How could a small protein cover a surface on which exposed hydrophobic side chains lay among serines, glutamines and charged groups? Burying the greasy parts risked stripping water from polar neighbors that would then need new partners. That was the problem posed by a carboxypeptidase regulatory-like domain-containing protein from Planctomycetaceae.

The target sequence, possibly a single domain, was: MLPSYNTTAFHLCLLLLIALSGCNSSNTPEIPLAPVAGTVMADGQPVVKAMVTFFPNGDTIGKPSFGLTDEKGHYELNFVDDRKGCLPGKHLVTISKFAQPDGSPFPKDMAPEMQTANGIEHIPARFSSSQQTKLYAEVSAEGGQFPFEISLK

The starting minibinder, 82 residues long, was: MKIEEAIEEVIKLVKKIYGDDIDYDADISKEGKNEYAEISVKKKDSDISFDVYLLLNKDGKIKFIIFDRPDIFETIPFSESR

The predicted pose of the binder on its target:
Amino acid sequence: MLPSYNTTAFHLCLLLLIALSGCNSSNTPEIPLAPVAGTVMADGQPVVKAMVTFFPNGDTIGKPSFGLTDEKGHYELNFVDDRKGCLPGKHLVTISKFAQPDGSPFPKDMAPEMQTANGIEHIPARFSSSQQTKLYAEVSAEGGQFPFEISLK
Amino acid sequence: MKIEEAIEEVIKLVKKIYGDDIDYDADISKEGKNEYAEISVKKKDSDISFDVYLLLNKDGKIKFIIFDRPDIFETIPFSESR
Repeated sequence: MLPSYNTTAFHLCLLLLIALSGCNSSNTPEIPLAPVAGTVMADGQPVVKAMVTFFPNGDTIGKPSFGLTDEKGHYELNFVDDRKGCLPGKHLVTISKFAQPDGSPFPKDMAPEMQTANGIEHIPARFSSSQQTKLYAEVSAEGGQFPFEISLK
Repeated sequence: MKIEEAIEEVIKLVKKIYGDDIDYDADISKEGKNEYAEISVKKKDSDISFDVYLLLNKDGKIKFIIFDRPDIFETIPFSESR
């Protein structure tokens, strides 16, 4: 099947020259984003397939950025418009992994009600709730690496 | 699907978990080719309140749902699903 919800054409690849970049997307000034990446480790182990969210905080005004950790606990933030990075400034950070009790993801076709009934949040609320988290990041315009070391005890 | 329909589905799930006595408000914005919603949820006559963050791509497919009360269900990965 094709990459969409990402549908790919079954046709042989024909090189489409997209020479009109910027005409449509340059009508509105874009807020500059800072590139942000990092790792999430819990008690010396990578936290895999966890959502890392940077919520603007304090004087930082705007939308959040999100990153999903990979098999090594590495994440890269994307803004809500798909650009890489996040707004410069102060952020509250949450780390969340809602999954089956053994830590594996839910089957793709499981209904949301069944996911709720069968799943658990693997990350304590002191990291996974924006109302309780004490994880912070102050992001400069240059961005950077923001590793997180958490304890699940 | 459209962002409004996705919000309705989120709220149906919220009501199944917390009962019909909730209030909510959604702030919808166009973000590049995506549609984004911040849904503030409050259960009436209680201290229960939380936010839900919802992002749809240009084709109306969910890129993620994040319940900022993480005991509800898994967020959908950034990669587009079918």

All structures and binding outcomes here were predictions, with no measured affinities behind them.

The binder's first helix lay against target Pro112, Glu113 and Thr116, while its strands reached target Phe55, Phe66, Val80 and Phe98. A script chose substitutions, and each candidate was compared with the reference, meaning the best design so far.

The first candidate changed isoleucine 17 to arginine and leucine 55 to proline, and ranked worse. Arginine gave up isoleucine's contact with target Thr116. Proline still met target Val80 and added Phe66, but the binder sat differently. Lacking a backbone amide hydrogen, proline may have disturbed its strand.

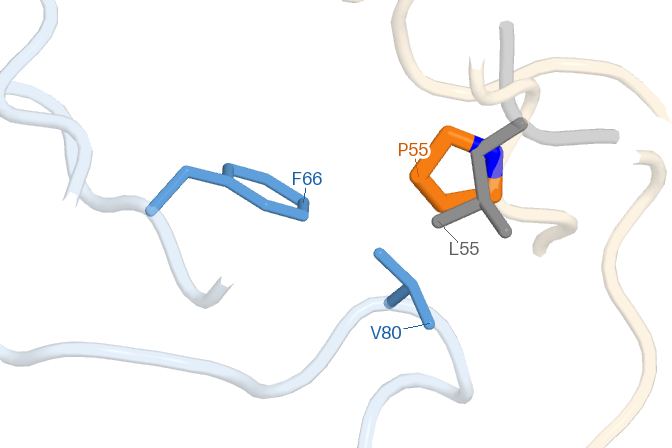
Leucine 55 to proline near target Phe66 and Val80, with the old side chain gray, the new one orange and target residues blue. Here and below, any dashes link polar atoms that lie close in one sampled model; the discussion ignores those that don't recur across predictions.

Aspartate 27 to alanine, isoleucine 72 to phenylalanine and glutamate 74 to aspartate were together predicted to be strongly deleterious. The first two positions had only grazed target Lys63 and Phe98, respectively, and the third had no lasting partner. The candidate could not be placed reliably, which such faint contacts did not explain.

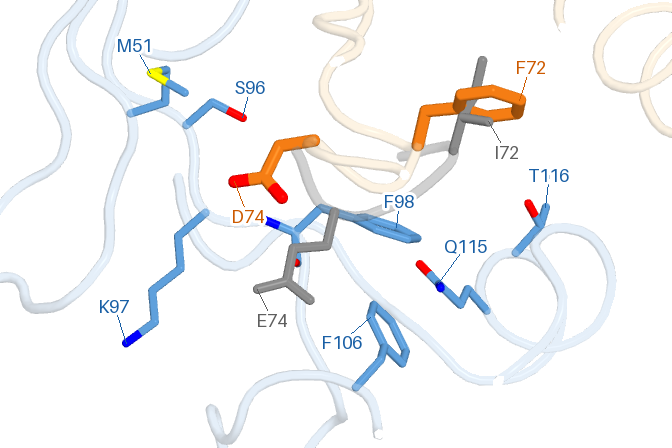
Glutamate 74 to aspartate and isoleucine 72 to phenylalanine, overlaid on the earlier pose near target Ser96, Phe98 and Thr116.

With asparagine 34 to phenylalanine, phenylalanine 64 to isoleucine and glutamate 80 to aspartate, predicted binding was far weaker. Binder Asn34 had hydrogen-bonded to target Asp82 and the Val80 backbone, which a phenyl ring could not do, and binder Phe64 had rested on target Phe66. No trustworthy arrangement emerged, so the new contacts were unknown.

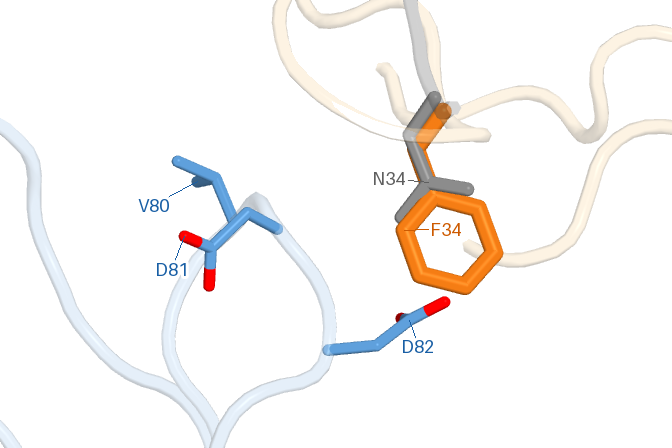
Asparagine 34 to phenylalanine, overlaid on the earlier pose beside target Val80, Asp81 and Asp82.

Changing phenylalanine 73 to glutamine, glutamate 74 to isoleucine and serine 81 to proline was computed to be favorable. The binder shifted, and on its fifth strand Ile74 took over the contact with target Phe98 from Phe73. Binder Gln73 hydrogen-bonded to target Thr94 and lay against Ser96 and Ser128, plausibly a good match of amide to hydroxyls. Position 81 stayed unengaged. All three substitutions entered the reference.

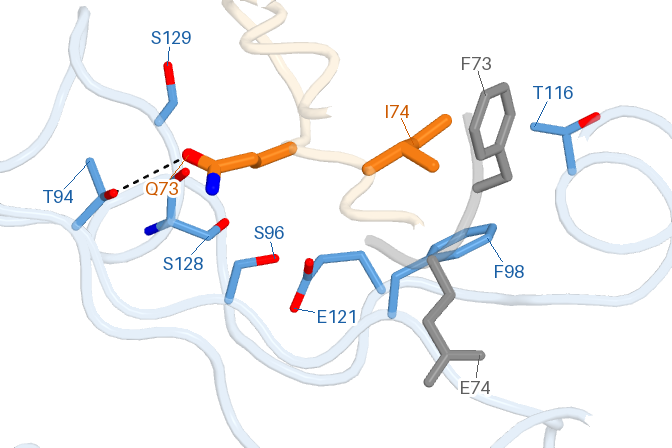
Phenylalanine 73 to glutamine and glutamate 74 to isoleucine near target Thr94, Ser96 and Phe98, with the old binder superimposed on the new pose.

A candidate carrying glutamate 38 to aspartate, isoleucine 65 to glutamate and arginine 69 to glutamate was expected to be a weaker binder. All three positions disengaged, ending a light touch on target Lys63 and Pro64, packing against Pro112 and a backbone hydrogen bond to Ser129. Binder Gln73 also lost its bond to target Thr94.

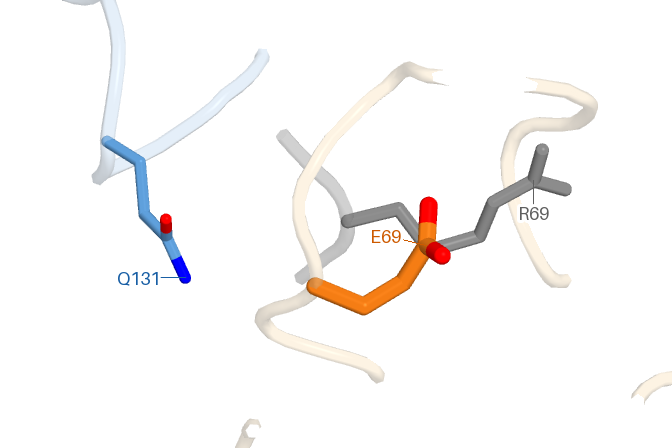
Arginine 69 to glutamate, shown with target Gln131.

Leucine 13 to isoleucine with phenylalanine 64 to leucine ranked better. Both kept their partners: target Pro112, Glu113 and Thr116 for the helical position 13, and target Phe66 for position 64 on the fourth strand. Elsewhere, binder Glu31 gained a salt bridge to target Lys63, and binder Tyr53 reached target Pro64, suggesting a subtly altered fit. The pair was carried forward.

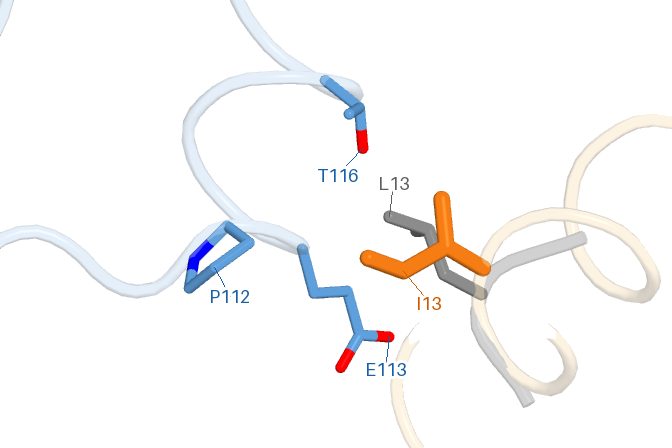
Leucine 13 to isoleucine beside target Pro112, Glu113 and Thr116.

Next came leucine 64 to glycine, aspartate 71 to leucine and phenylalanine 78 to tyrosine, computed to be highly unfavorable. Glycine had no side chain to offer target Phe66, and position 78 traded packing on target Pro112 for a brush with Lys108. Position 71 remained marginal. Lost hydrophobic contact was a likely cost.

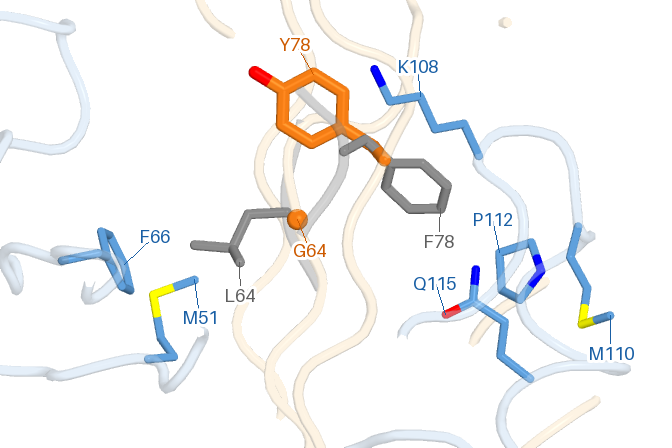
Phenylalanine 78 to tyrosine and leucine 64 to glycine, with target Phe66, Lys108 and Pro112.

Predicted binding was much weaker after asparagine 34 to tyrosine, tyrosine 36 to glycine and isoleucine 65 to valine. Binder Tyr34 kept a hydrogen bond to target Asp82 but not to the Val80 backbone. Glycine removed the ring that had covered target Lys63, Pro64 and Val80, and valine fell short of target Pro112. The binder shifted, also separating its Leu64 from target Phe66.

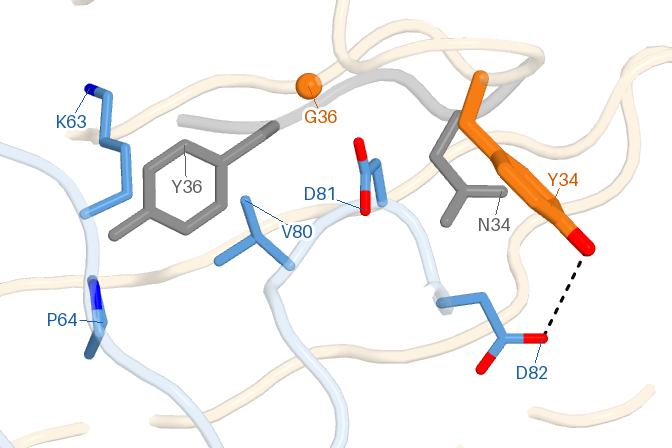
Asparagine 34 to tyrosine and tyrosine 36 to glycine near target Lys63, Pro64, Val80 and Asp82.

Leucine 64 to asparagine plus proline 70 to glutamate ranked far worse. The polar asparagine let go of target Phe66. Binder Pro70 had made backbone hydrogen bonds to target Ser129 and Gln132, which glutamate only skimmed in the shifted complex. Proline's rigidity may have held that loop in register.

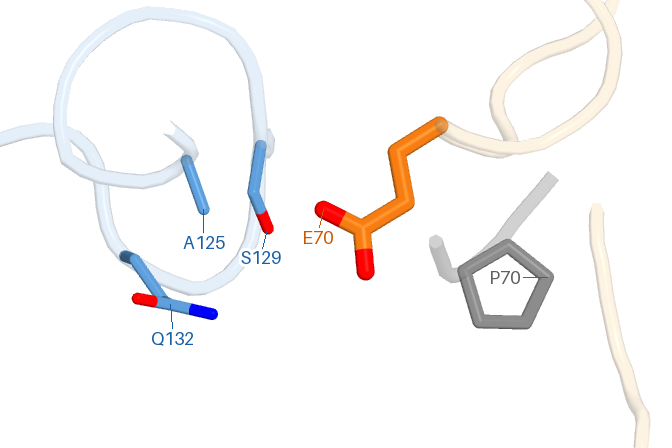
Proline 70 to glutamate near target Ala125, Ser129 and Gln132, with the old binder overlaid on the new pose.

The combination of glutamine 73 to arginine, isoleucine 74 to methionine and isoleucine 76 to leucine was predicted to be severely deleterious. Arginine lay against target Ser96 and Phe98 without glutamine's hydrogen bonds to Thr94, Ser96 and Ser128. As the binder moved, methionine kept target Thr116 but lost Phe98, and leucine made only glancing contacts. Polar and nonpolar interactions were thus lost together.

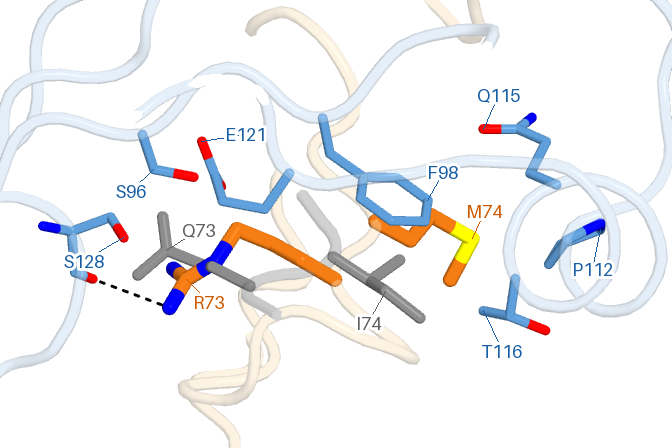
Glutamine 73 to arginine and isoleucine 74 to methionine near target Ser96, Phe98 and Thr116, with the old binder placed on the new pose.

Aspartate 51 to asparagine, arginine 69 to leucine and isoleucine 76 to leucine were predicted to be beneficial. Binder Leu76 kept target Pro112 and Gln115 and added Phe98, which binder Ile72 now reached too. Position 51 remained without a partner, and position 69 lost its backbone bond to target Ser129. Fuller burial of the target's ring may have outweighed that loss, though no substitution was tested alone. This became the reference.

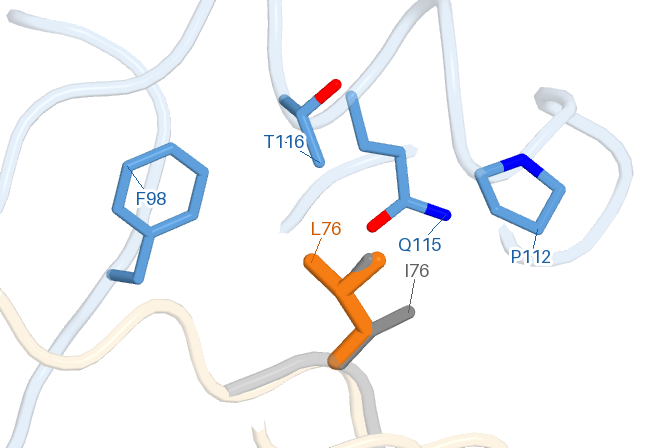
Isoleucine 76 to leucine among target Phe98, Pro112, Gln115 and Thr116.

A candidate with glutamine 73 to histidine, isoleucine 74 to leucine and serine 79 to glutamine ranked worse. Histidine reproduced none of glutamine's bonds to target Thr94, Ser96 and Ser128, perhaps because its ring presented polar atoms differently. Leucine held target Phe98 but not Thr116, and position 79 lost a faint contact with target Lys108.

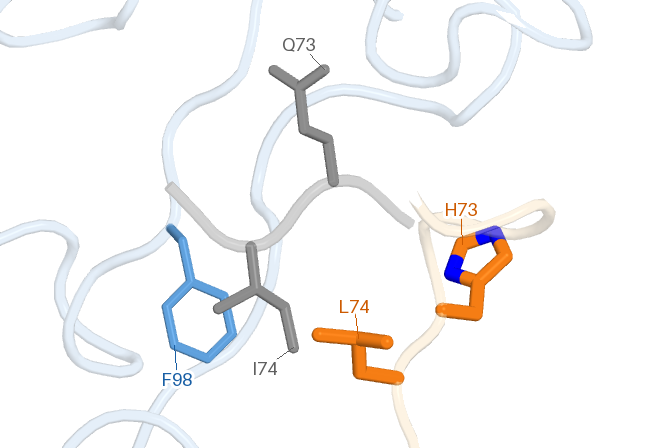
Glutamine 73 to histidine and isoleucine 74 to leucine beside target Phe98, with the old binder superimposed on the new pose.

Phenylalanine 50 to histidine, isoleucine 74 to serine and phenylalanine 78 to tyrosine were computed to be unfavorable. Histidine gained a hydrogen bond to target Gln131, but binder Ser49 lost its own as the pose shifted. The small, polar Ser74 abandoned isoleucine's packing on target Phe98 and Thr116, while position 78 stayed peripheral.

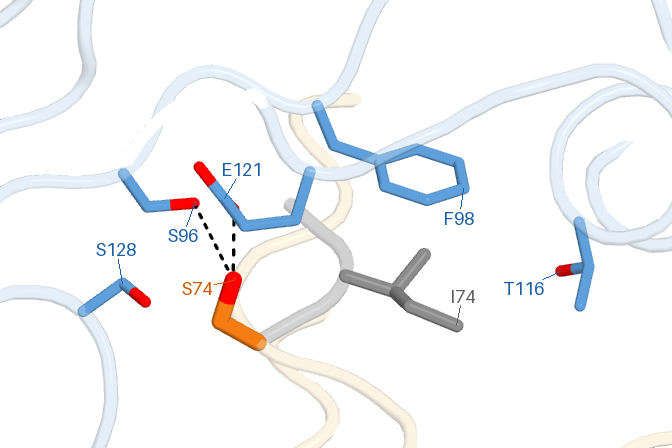
Isoleucine 74 to serine near target Ser96, Phe98, Thr116 and Glu121.

Changing isoleucine 65 to serine, aspartate 68 to asparagine and aspartate 71 to serine gave what was expected to be a much weaker binder. It adopted a different pose: position 65 moved from target Pro112 to Phe66, and position 71 from target Gln132 to Ser96. Binder Asn68 met target Phe55 and kept a bond to Ser130, though not to its backbone. The aspartates may have helped orient the binder.

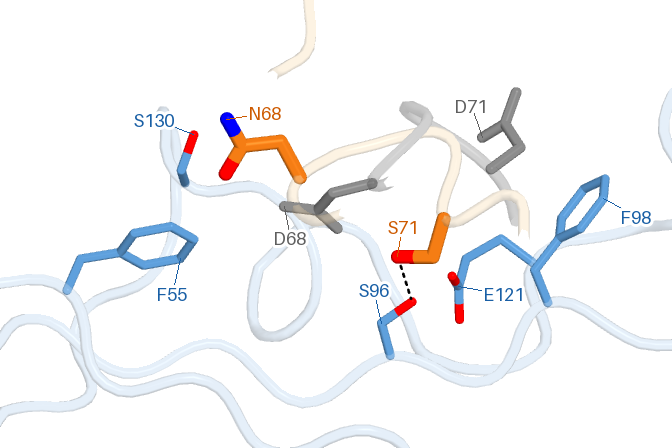
Aspartate 71 to serine and aspartate 68 to asparagine near target Phe55, Ser96 and Ser130, with the old binder overlaid on the new pose.

Tyrosine 36 to threonine with leucine 64 to lysine ranked far worse. Threonine hydrogen-bonded to target Lys63 but left Pro64, and lysine exchanged target Phe66 for a salt bridge with Asp82. The accompanying shift put binder Glu31 near the like charge of target Asp81. New polar pairs apparently could not repay the lost packing and added repulsion.

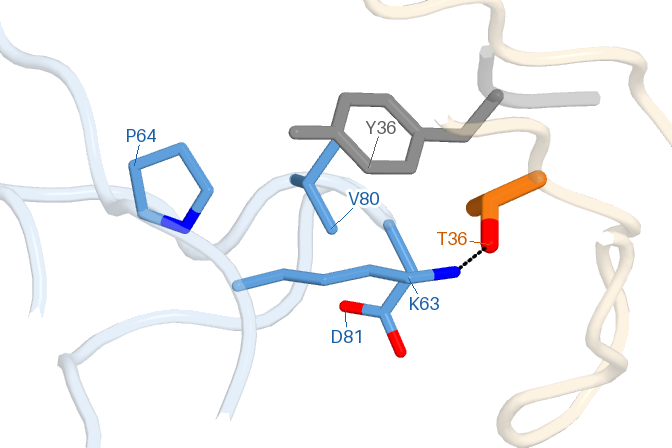
Tyrosine 36 to threonine beside target Lys63, Pro64, Val80 and Asp81.

With isoleucine 13 to threonine and leucine 64 to methionine, predicted binding was weaker. The smaller, more polar threonine retained target Thr116 but lost Pro112 and Glu113. Methionine still met target Phe66, where binder Leu55 replaced binder Ile66 as a partner, so the clearest loss lay on the helix.

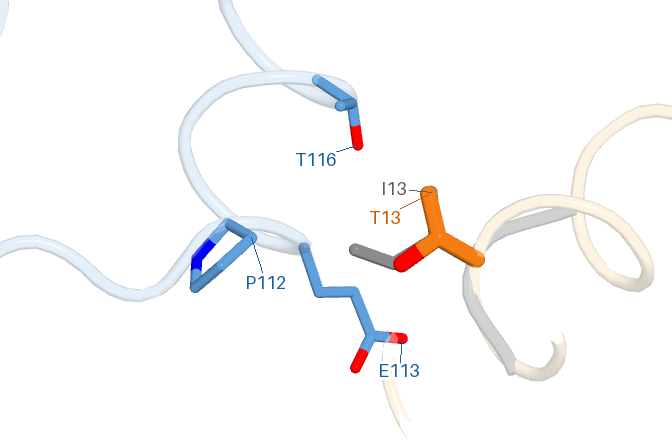
Isoleucine 13 to threonine facing target Pro112, Glu113 and Thr116.

The best design overall was therefore the eleventh candidate, which had accumulated Ile13, Asn51, Leu64, Leu69, Gln73, Ile74, Leu76 and Pro81. It ranked far better than the start, and its interface was predicted with confidence.

Its sequence was: MKIEEAIEEVIKIVKKIYGDDIDYDADISKEGKNEYAEISVKKKDSDISFNVYLLLNKDGKIKLIIFDLPDIQITLPFSEPR

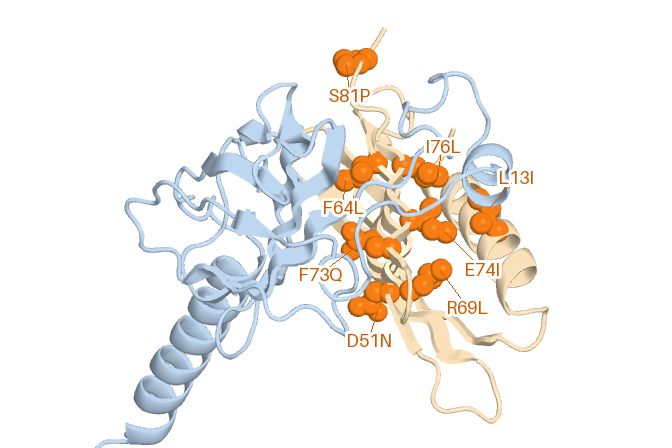
The whole final complex, with the target pale blue, the binder pale orange and side chains differing from the start as orange spheres.

So what did this target want? Because substitutions came in groups, each preference remained an inference. The predictions favored branched hydrophobic side chains on the target's nonpolar patches: binder Ile13 against the target helix at Pro112, binder Leu64 on target Phe66, and binder Ile74 and Leu76 around target Phe98. They also favored keeping an aromatic ring, binder Tyr36, across target Lys63, Pro64 and Val80.

At the polar patches, the predictions favored amides, with binder Gln73 by target Thr94 and Ser128, and binder Asn34 by target Asp82. Binder Asp68, Pro70 and Asp71 supplied hydrogen bonds along the target loop from Ser129 to Gln132. The changes to avoid, on these predictions, were glycine or polar residues at binder position 64, small residues at 36, polar ones at 13, 65 or 74, and arginine or histidine at 73. An added hydrogen bond or salt bridge did not rescue candidates that surrendered their hydrophobic packing.